Engineer: The site mixes exposed aromatic and other nonpolar side chains with acids, bases and amides, so a binder has to cover the greasy patches without leaving buried polar groups unpaired. The target is the [ribosomal protein bS18]-alanine N-acetyltransferase from Bacillota, and the binder is a 67-residue helical miniprotein.

Target sequence: MTNDKENLTLRACSINNLSHLLRIENRCFDNPWTINMLVSEILNQDTHFLCLCKDDEMVGYISLWLVLDNANINNLAIDKPFQNSGYGSYLLNKSIEALKTKNIKEVTLEVRQSNEAALKLYKANGFDIIGVRKDYYIKPTEHAYIMSKRI

Starting binder: SEIAERFRELGVDDPDDPTPRQLRQLFVRLLLEHGGYSKELAREFMTAKLFEGREAEIAILERLAAQ

Backbone model:
């Protein structure tokens, strides 16, 4: 746990962030989004794609897809040097706080049942399991928990 | 398949076996090609994601890609 969170900025991801976004994607995910997919995420007007930086260094990002009164977490990544330091909870909570002016009533996500770190993060931040999608994930095949937080 | 070709165009390494993250990204791409946001299509895809599953997501994408 660190006191350095005072030097954090959270702002919309832009095309200028593509190289940093791709680097974090490749480090954090076995099947990373491509640069074309990242561009599509940046350009989608109903996606809140937020970048967390400490000074000039990218810490992580979150993508929230807003549909009616629901925000779905498409992606949440914290770069490896910043993991296990509370940045995930910080980013999650700050991005949800920003949704309060958008008439969003619920935040949802899907996660592999085996993803213990993500489950721990979401449960600690007020998310509950509300369902299971059978064989939702592939390579390997695995069920998804559907998690929800009312806000 | 038609959606596999679309994934190949997006630079996906394994376009015949897309992940849920990739399925959603193709949806966003197809939505942009159809002239932008559609409340009904977005709601349909979110419903499939949260309540129906992977097969329903793919069916939506196949329909949109054929248009």
């Amino acid at each position: 746990m660190t006191n350095d969170k005072e030097n954090l900025t959270l702002r919309a991801c832009s095309i200028n962030n593509l190289s940093h976004l791709l680097r974090i994607e490749n480090r954090c995910f076995d099947n990373p989004w491509t640069i074309n997919m990242l561009v599509s995420e940046i350009l989608n007007q109903d996606t809140h794609f937020l970048c967390l930086c400490k000074d000039d260094e990218m810490v992580g990002y979150i993508s929230l897809w807003l549909v009616l009164d629901n925000a779905n977490i498409n992606n949440l990544a914290i770069d490896k040097p910043f993991q296990n330091s509370g940045y995930g909870s910080y980013l999650l909570n700050k991005s949800i706080e920003a949704l309060k002016t958008k008439n969003i009533k619920e935040v949802t996500l899907e996660v592999r049942q085996s993803n213990e770190a993500a489950l721990k993060l979401y449960k600690a931040n007020g998310f509950d399991i509300i369902g299971v999608r059978k064989d939702y994930y592939i390579k390997p095949t695995e069920h998804a928990y559907i998690m929800s937080k009312r806000i | 398949s038609e959606i596999a070709e679309r994934f190949r165009e997006l630079g996906v390494d394994d376009p015949d076996d897309p992940t849920p993250r990739q399925l959603r990204q193709l949806f966003v791409r197809l939505l942009l090609e159809h002239g932008g946001y559609s409340k009904e299509l977005a709601r349909e895809f979110m419903t499939a994601k949260l309540f129906e599953g992977r097969e329903a997501e793919i069916a939506i994408l196949e329909r949109l890609a054929a248009q």

Analyst: Every structure and change in binding here is a computational prediction, not an observation. Each mutant is built on and compared with the incumbent, the best design so far.

Engineer: What happens with K49M in the binder's helix 3 and R54V in helix 4?

Analyst: The pair is computed to be highly unfavorable. Binder K49 forms a salt bridge with target E110 and a hydrogen bond with Y136; methionine can do neither and lies against target W65. Binder position 54 trades target I138 for Y136. Losing the lysine's polar partners plausibly hurts, but the mutations are not separated.

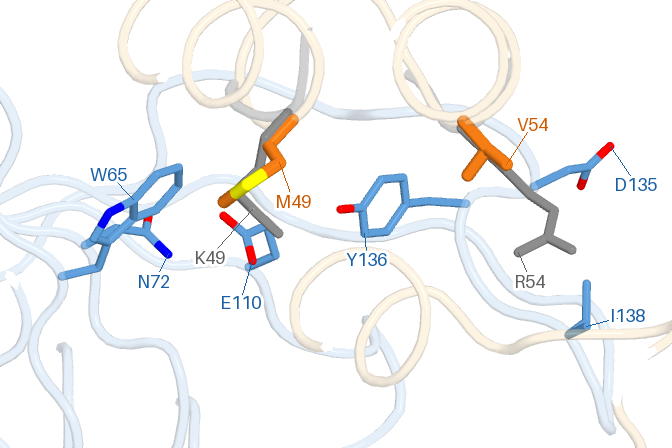
K49M and R54V near target W65, E110, Y136 and I138, with old side chains gray, new ones orange and target residues blue. Each close-up shows one of several predicted models, with close polar atoms joined by dashes; the text follows the consensus of the predictions, so the two can differ.

Engineer: And F45M, in helix 3?

Analyst: It is predicted to bind much worse. Both side chains rest on target W65, but the binder loses the R24 salt bridge to target E41 and the K49 hydrogen bond to target Y136. The flexible methionine may unsettle its neighbors.

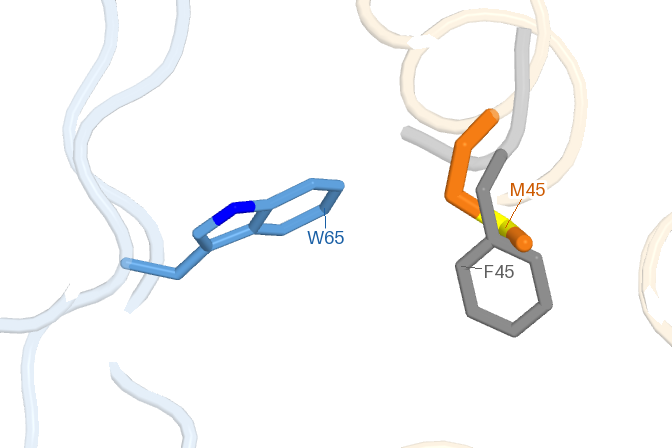
F45M beside target W65.

Engineer: What about T19L, in the loop just before helix 2?

Analyst: That is computed to be strongly unfavorable. Binder T19 touches target N31, whereas the mutant has no reliable placement on the target. Threonine often caps the start of a helix, which leucine cannot do, so the cause may lie within the binder.

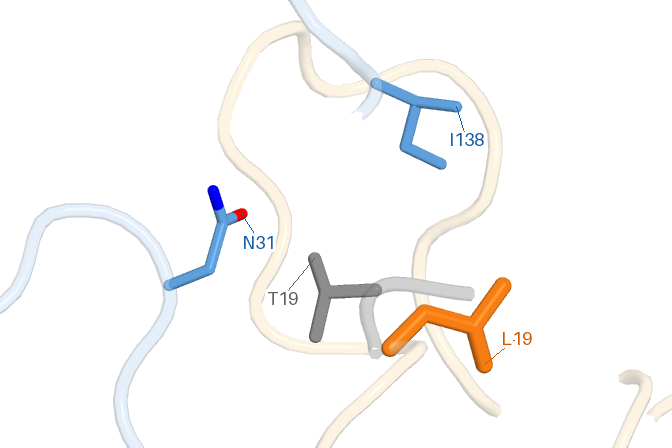
T19L laid onto the earlier pose, near target N31 and I138.

Engineer: How does F7D fare in helix 1?

Analyst: Predicted binding is far worse, again without a dependable bound structure. Binder F7 leans on target M37, and a small, charged aspartate is presumably a poor partner for that nonpolar side chain.

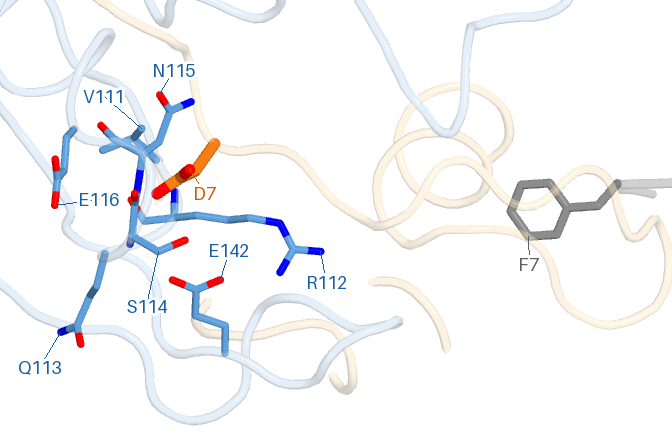
F7D laid onto the earlier pose, with target V111 through E116 and E142.

Engineer: Take F7Y together with L50T in helix 3.

Analyst: This mutant is predicted to bind much worse, and its pose shifts. Binder Y7 keeps target M37. Binder L50 packs against target T108 and hydrogen-bonds through its backbone to R133, but T50 only grazes target V132. Binder R24 also ends up near the like charge of target R133. The shorter side chain may remove an anchor, though the tyrosine could contribute.

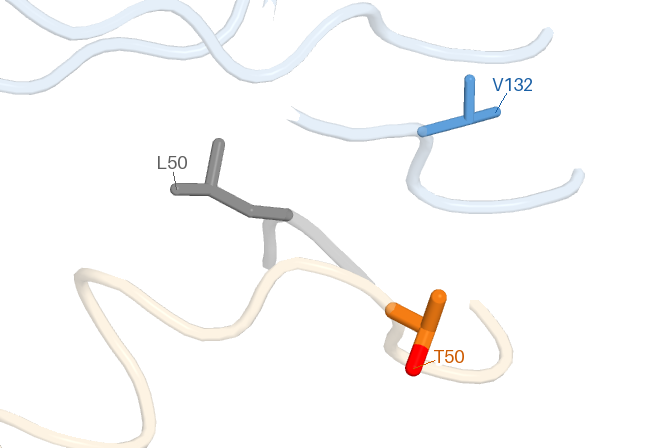
L50T near target V132, with the old binder laid onto the new pose.

Engineer: What of Q25A in helix 2 with M46R in helix 3?

Analyst: Together they are computed to be very unfavorable. Binder A25 keeps target W33 and M37 but gives up the glutamine's hydrogen bond to E41. Binder R46 retains target W65 and V67, and exchanges contact with N72 for a hydrogen bond to N70. Putting a charge on this partly nonpolar surface may be costly, but neither mutation is isolated.

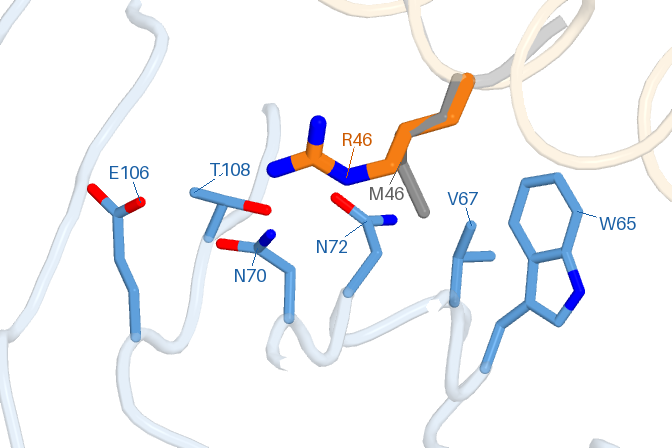
M46R among target W65, V67, N70 and N72.

Engineer: And V28M, in helix 2?

Analyst: It is predicted to bind worse. Binder V28 sits against target S40 and N44, while methionine leaves both for W65. A compact side chain seems to fit this spot more closely.

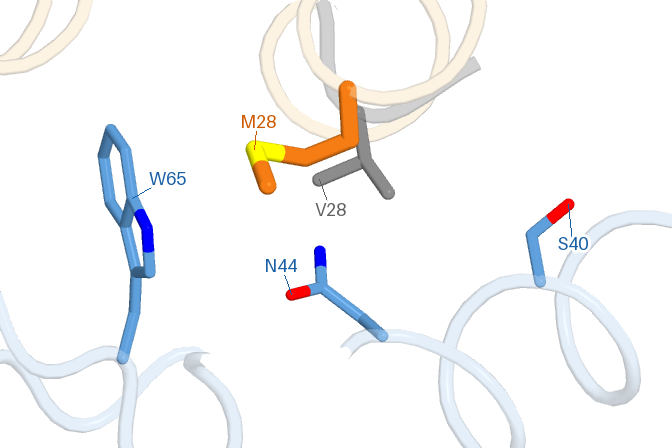
V28M with target S40, N44 and W65.

Engineer: What does A42Q do in helix 3?

Analyst: It is computed to be favorable, and this mutant becomes the incumbent. Binder A42 reaches only target V67. Glutamine keeps that contact and extends to target D46 and W65, hydrogen-bonding to both. An amide with that reach probably suits this mixed surface, enough to offset lost contacts with target W33, T34 and M37.

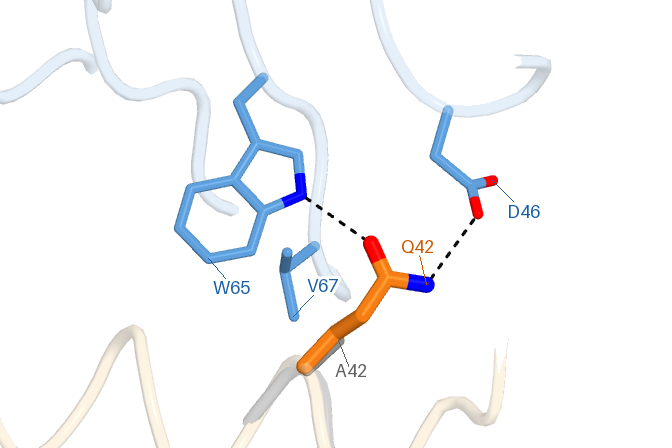
A42Q with target D46, W65 and V67.

Engineer: With Q42 in place, how about R21K in helix 2 and F45V?

Analyst: The pair is predicted to bind better, and both are carried forward. Like the arginine, binder K21 forms a salt bridge with target E25, hydrogen-bonds to the N31 backbone and lies on W33. Binder V45 still touches target W65, so that contact needs no ring, and binder V28 regains target S40 and N44. A compact valine may let the helices settle where methionine did not, but the credit cannot be divided.

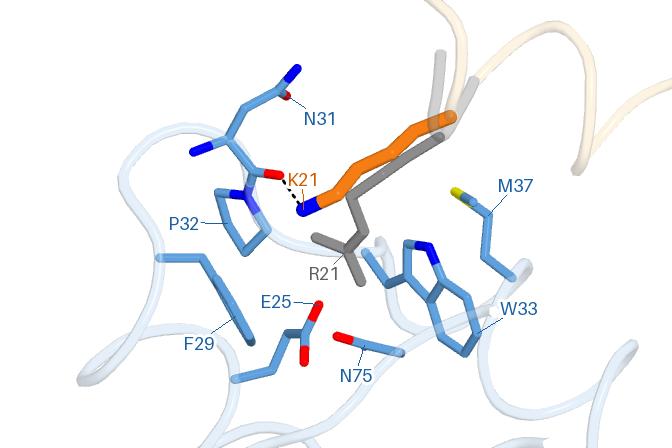
R21K with target E25, F29, N31 and W33.

Engineer: What about P20V, at the start of helix 2?

Analyst: The mutation is computed to be strongly unfavorable, leaving no trustworthy pose. Binder P20 nestles against target Y136 and Y137. Proline pairs well with aromatic rings and restrains the backbone, and valine probably reproduces neither role well.

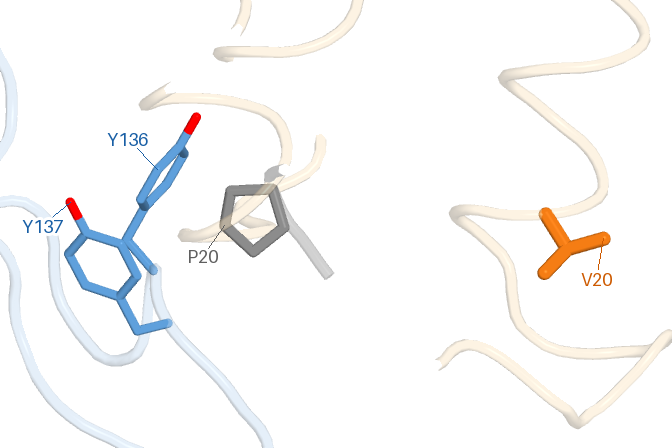
P20V laid onto the earlier pose, beside target Y136 and Y137.

Engineer: And V28F?

Analyst: Predicted binding is much worse. The binder's ring keeps target N44 and leaves S40 for E41 and W65, while binder R24 loses a hydrogen bond to target T47. The extra bulk probably disturbs the surrounding fit.

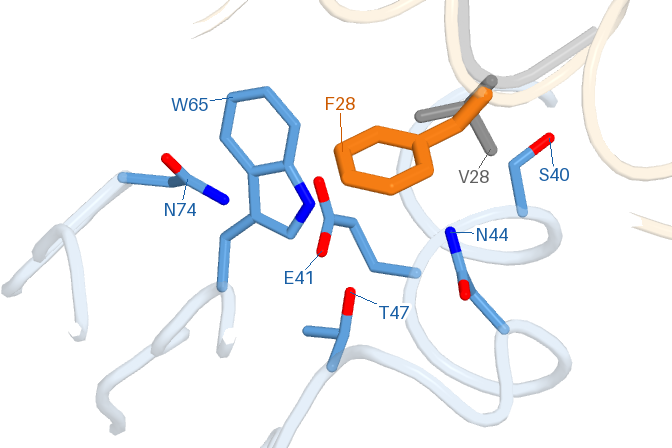
V28F among target S40, E41, N44, T47 and W65.

Engineer: Suppose V28F comes with D14E, in the loop after helix 1.

Analyst: That combination is computed to be highly unfavorable and cannot be placed with confidence. In the incumbent, binder D14 pairs with target K139 and binder V28 meets target S40 and N44. Since V28F is already costly alone, this says little about glutamate.

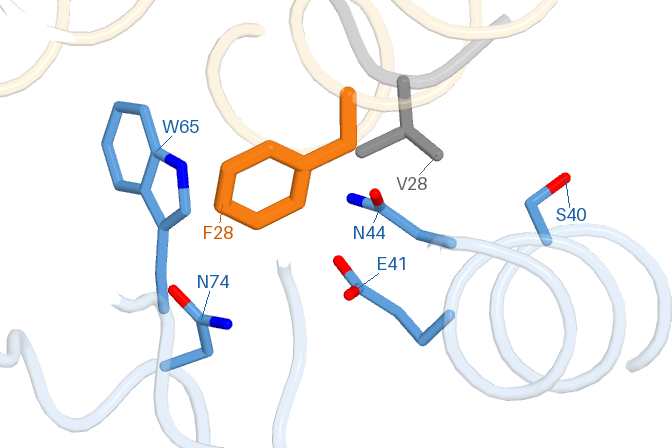
V28F laid onto the earlier pose, near target S40, E41, N44 and W65.

Engineer: How do V28T and M46I fare together?

Analyst: They are predicted to bind worse. Binder T28 keeps the valine's contacts and adds a hydrogen bond to target E41. Binder I46 holds target W65 and N72 but loses V67 and N70. The shorter reach of isoleucine or the cost of burying a hydroxyl could each be responsible.

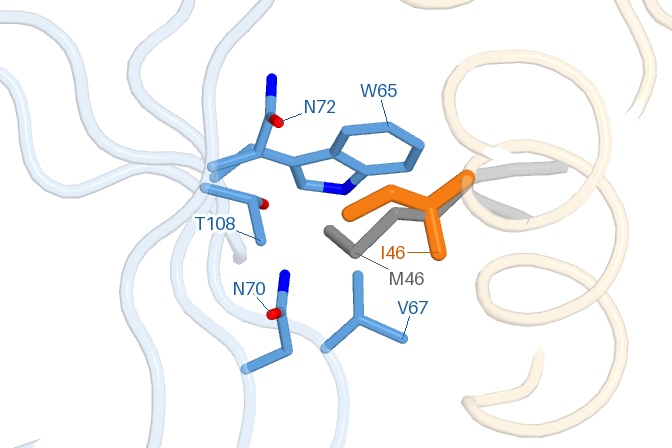
M46I with target W65, V67, N70 and N72.

Engineer: What happens with R24N and Q25A, neighbors in helix 2?

Analyst: The pair is computed to be favorable and joins the incumbent. Binder R24 has a salt bridge to target E41 and contacts with T47 and W65; N24 instead lies against target N74 and hydrogen-bonds to E110. Binder A25 touches target W33 and M37, where Q25 by now touches only M37. Binder F7 and L10 also pick up target M37. Smaller side chains may allow closer seating, though neither is tested alone. Q25A also appears in the unfavorable M46R mutant, so its partner or background evidently matters.

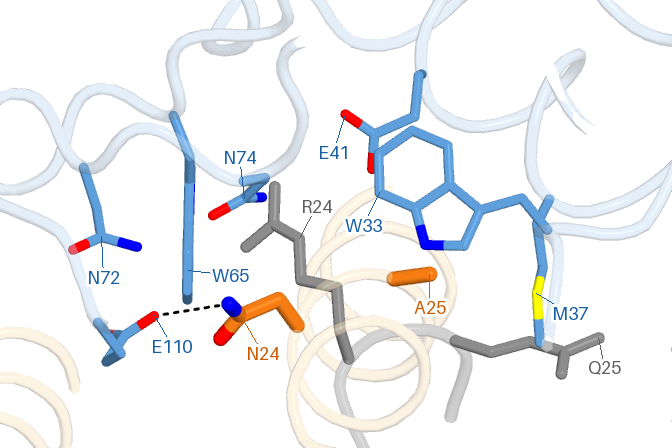
R24N and Q25A with target W33, M37, E41, N74 and E110.

Engineer: What does V28F do on this background?

Analyst: It is predicted to bind far worse here too. Binder V28 now fits against target E41, N44 and W65, with a backbone hydrogen bond to N44. Phenylalanine loses that bond and reaches target T47 and N74, while binder N24 loses target N74 and E110. The ring seems to intrude on the asparagine's space.

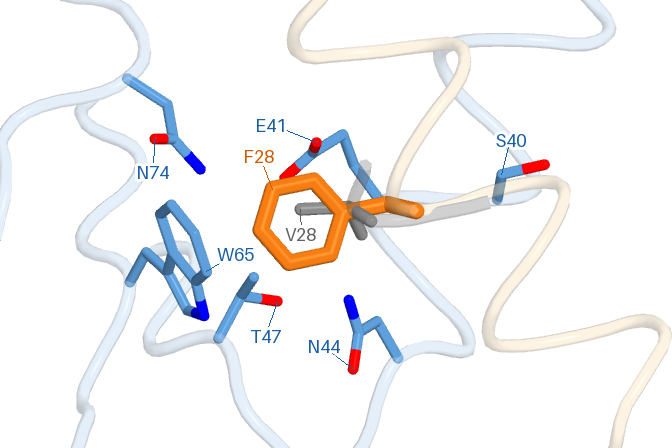
V28F among target E41, N44, T47, W65 and N74.

Engineer: And V28F combined with M46F?

Analyst: This mutant is computed to be very unfavorable. Binder F28 again lacks the backbone bond to target N44, and binder N24 loses its bond to target E110. Binder F46 keeps target N70 and swaps V67 for W65 and N72. It brings no rescue, but its own effect is unclear.

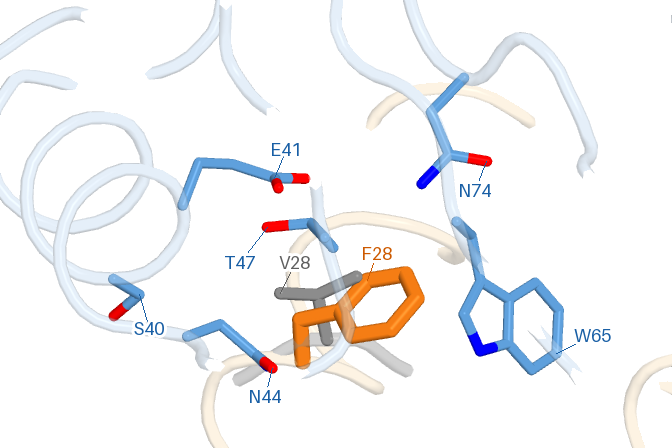
V28F with target E41, N44, T47 and W65.

Engineer: What about P20V with Q22E, both in helix 2?

Analyst: Binding is predicted to be much worse, with no credible pose. The incumbent has P20 on target Y136 and Y137, and Q22 on target M37. Replacing the proline alone does the same on an earlier background, so the glutamate need not be the cause.

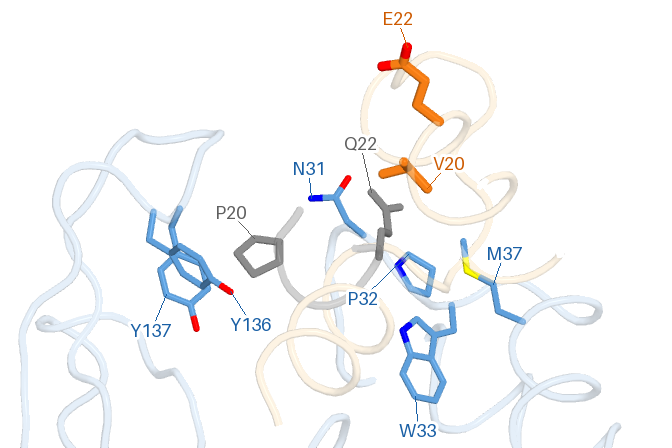
P20V and Q22E laid onto the earlier pose, near target M37, Y136 and Y137.

Engineer: And Q22E with A25V?

Analyst: These are computed to be strongly unfavorable. Binder E22 stays on target M37, and binder V25 adds target E41 to W33 and M37. However, the binder loses contacts from K21 to target F29, V28 to target E41 and R29 to target S40. Valine may prop the helix away, or the new charge may be unwelcome beside methionine.

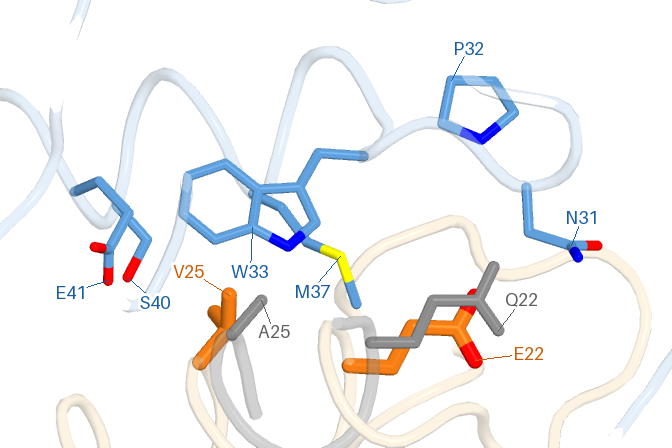
A25V and Q22E with target W33, M37, S40 and E41.

Engineer: What does D17E do, in the loop before helix 2?

Analyst: It is computed to be about neutral, so the incumbent stays. Binder D17 touches target I138, whereas E17 makes a backbone hydrogen bond with target K139. The exchange appears to be roughly even.

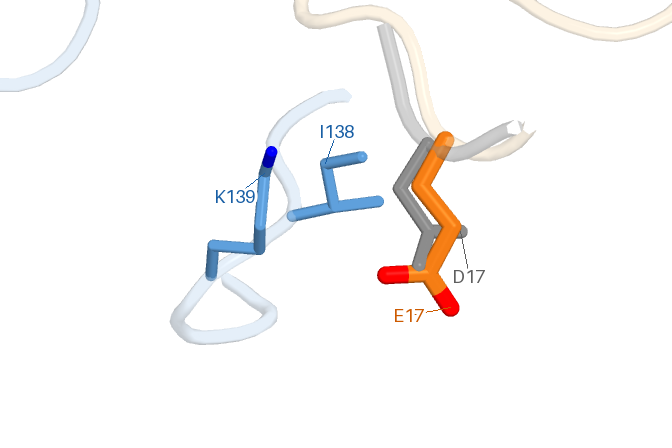
D17E beside target I138 and K139.

Engineer: Which design comes out best overall?

Analyst: The one carrying R21K, R24N, Q25A, A42Q and F45V. It is predicted to bind far better than the start, with a confidently modelled interface.

Final binder: SEIAERFRELGVDDPDDPTPKQLNALFVRLLLEHGGYSKELQREVMTAKLFEGREAEIAILERLAAQ

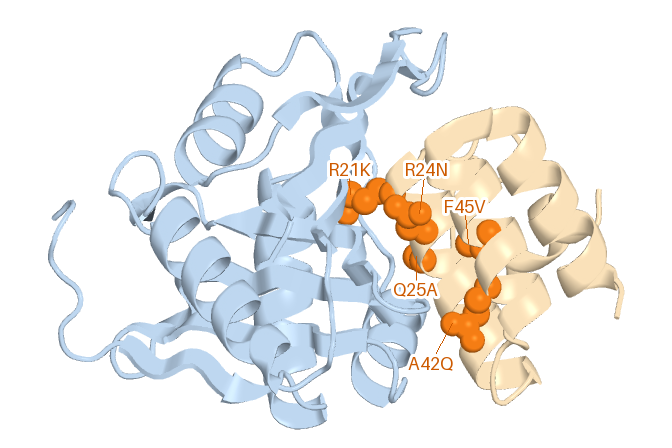
The whole final complex, with the target pale blue, the binder pale orange and side chains that differ from the start as orange spheres.

Engineer: So what does this target want from a binder?

Analyst: The predictions favor a close-seated helix 2. That means proline at binder position 20 against target Y136 and Y137, threonine just before it, and a compact valine at 28 by target N44 and W65. They favor asparagine at 24 facing target N74 and E110, together with alanine at 25 over target W33 and M37. Lysine at 21, paired with target E25, is favored alongside valine at 45 on target W65.

In helix 3 they favor glutamine at 42, which ends up against target V67 and hydrogen-bonded to the L68 backbone. The best design also keeps F7 on target M37, M46 on target V67 and N70, K49 paired with target E110, and L50 on target T108, though those last three positions change only in double mutants.

The predictions argue against long or aromatic side chains at binder position 28, aspartate at 7, leucine at 19, valine at 20 and methionine at 45. A mutation that adds contacts can still be computed to be unfavorable, most likely when it costs its neighbors theirs.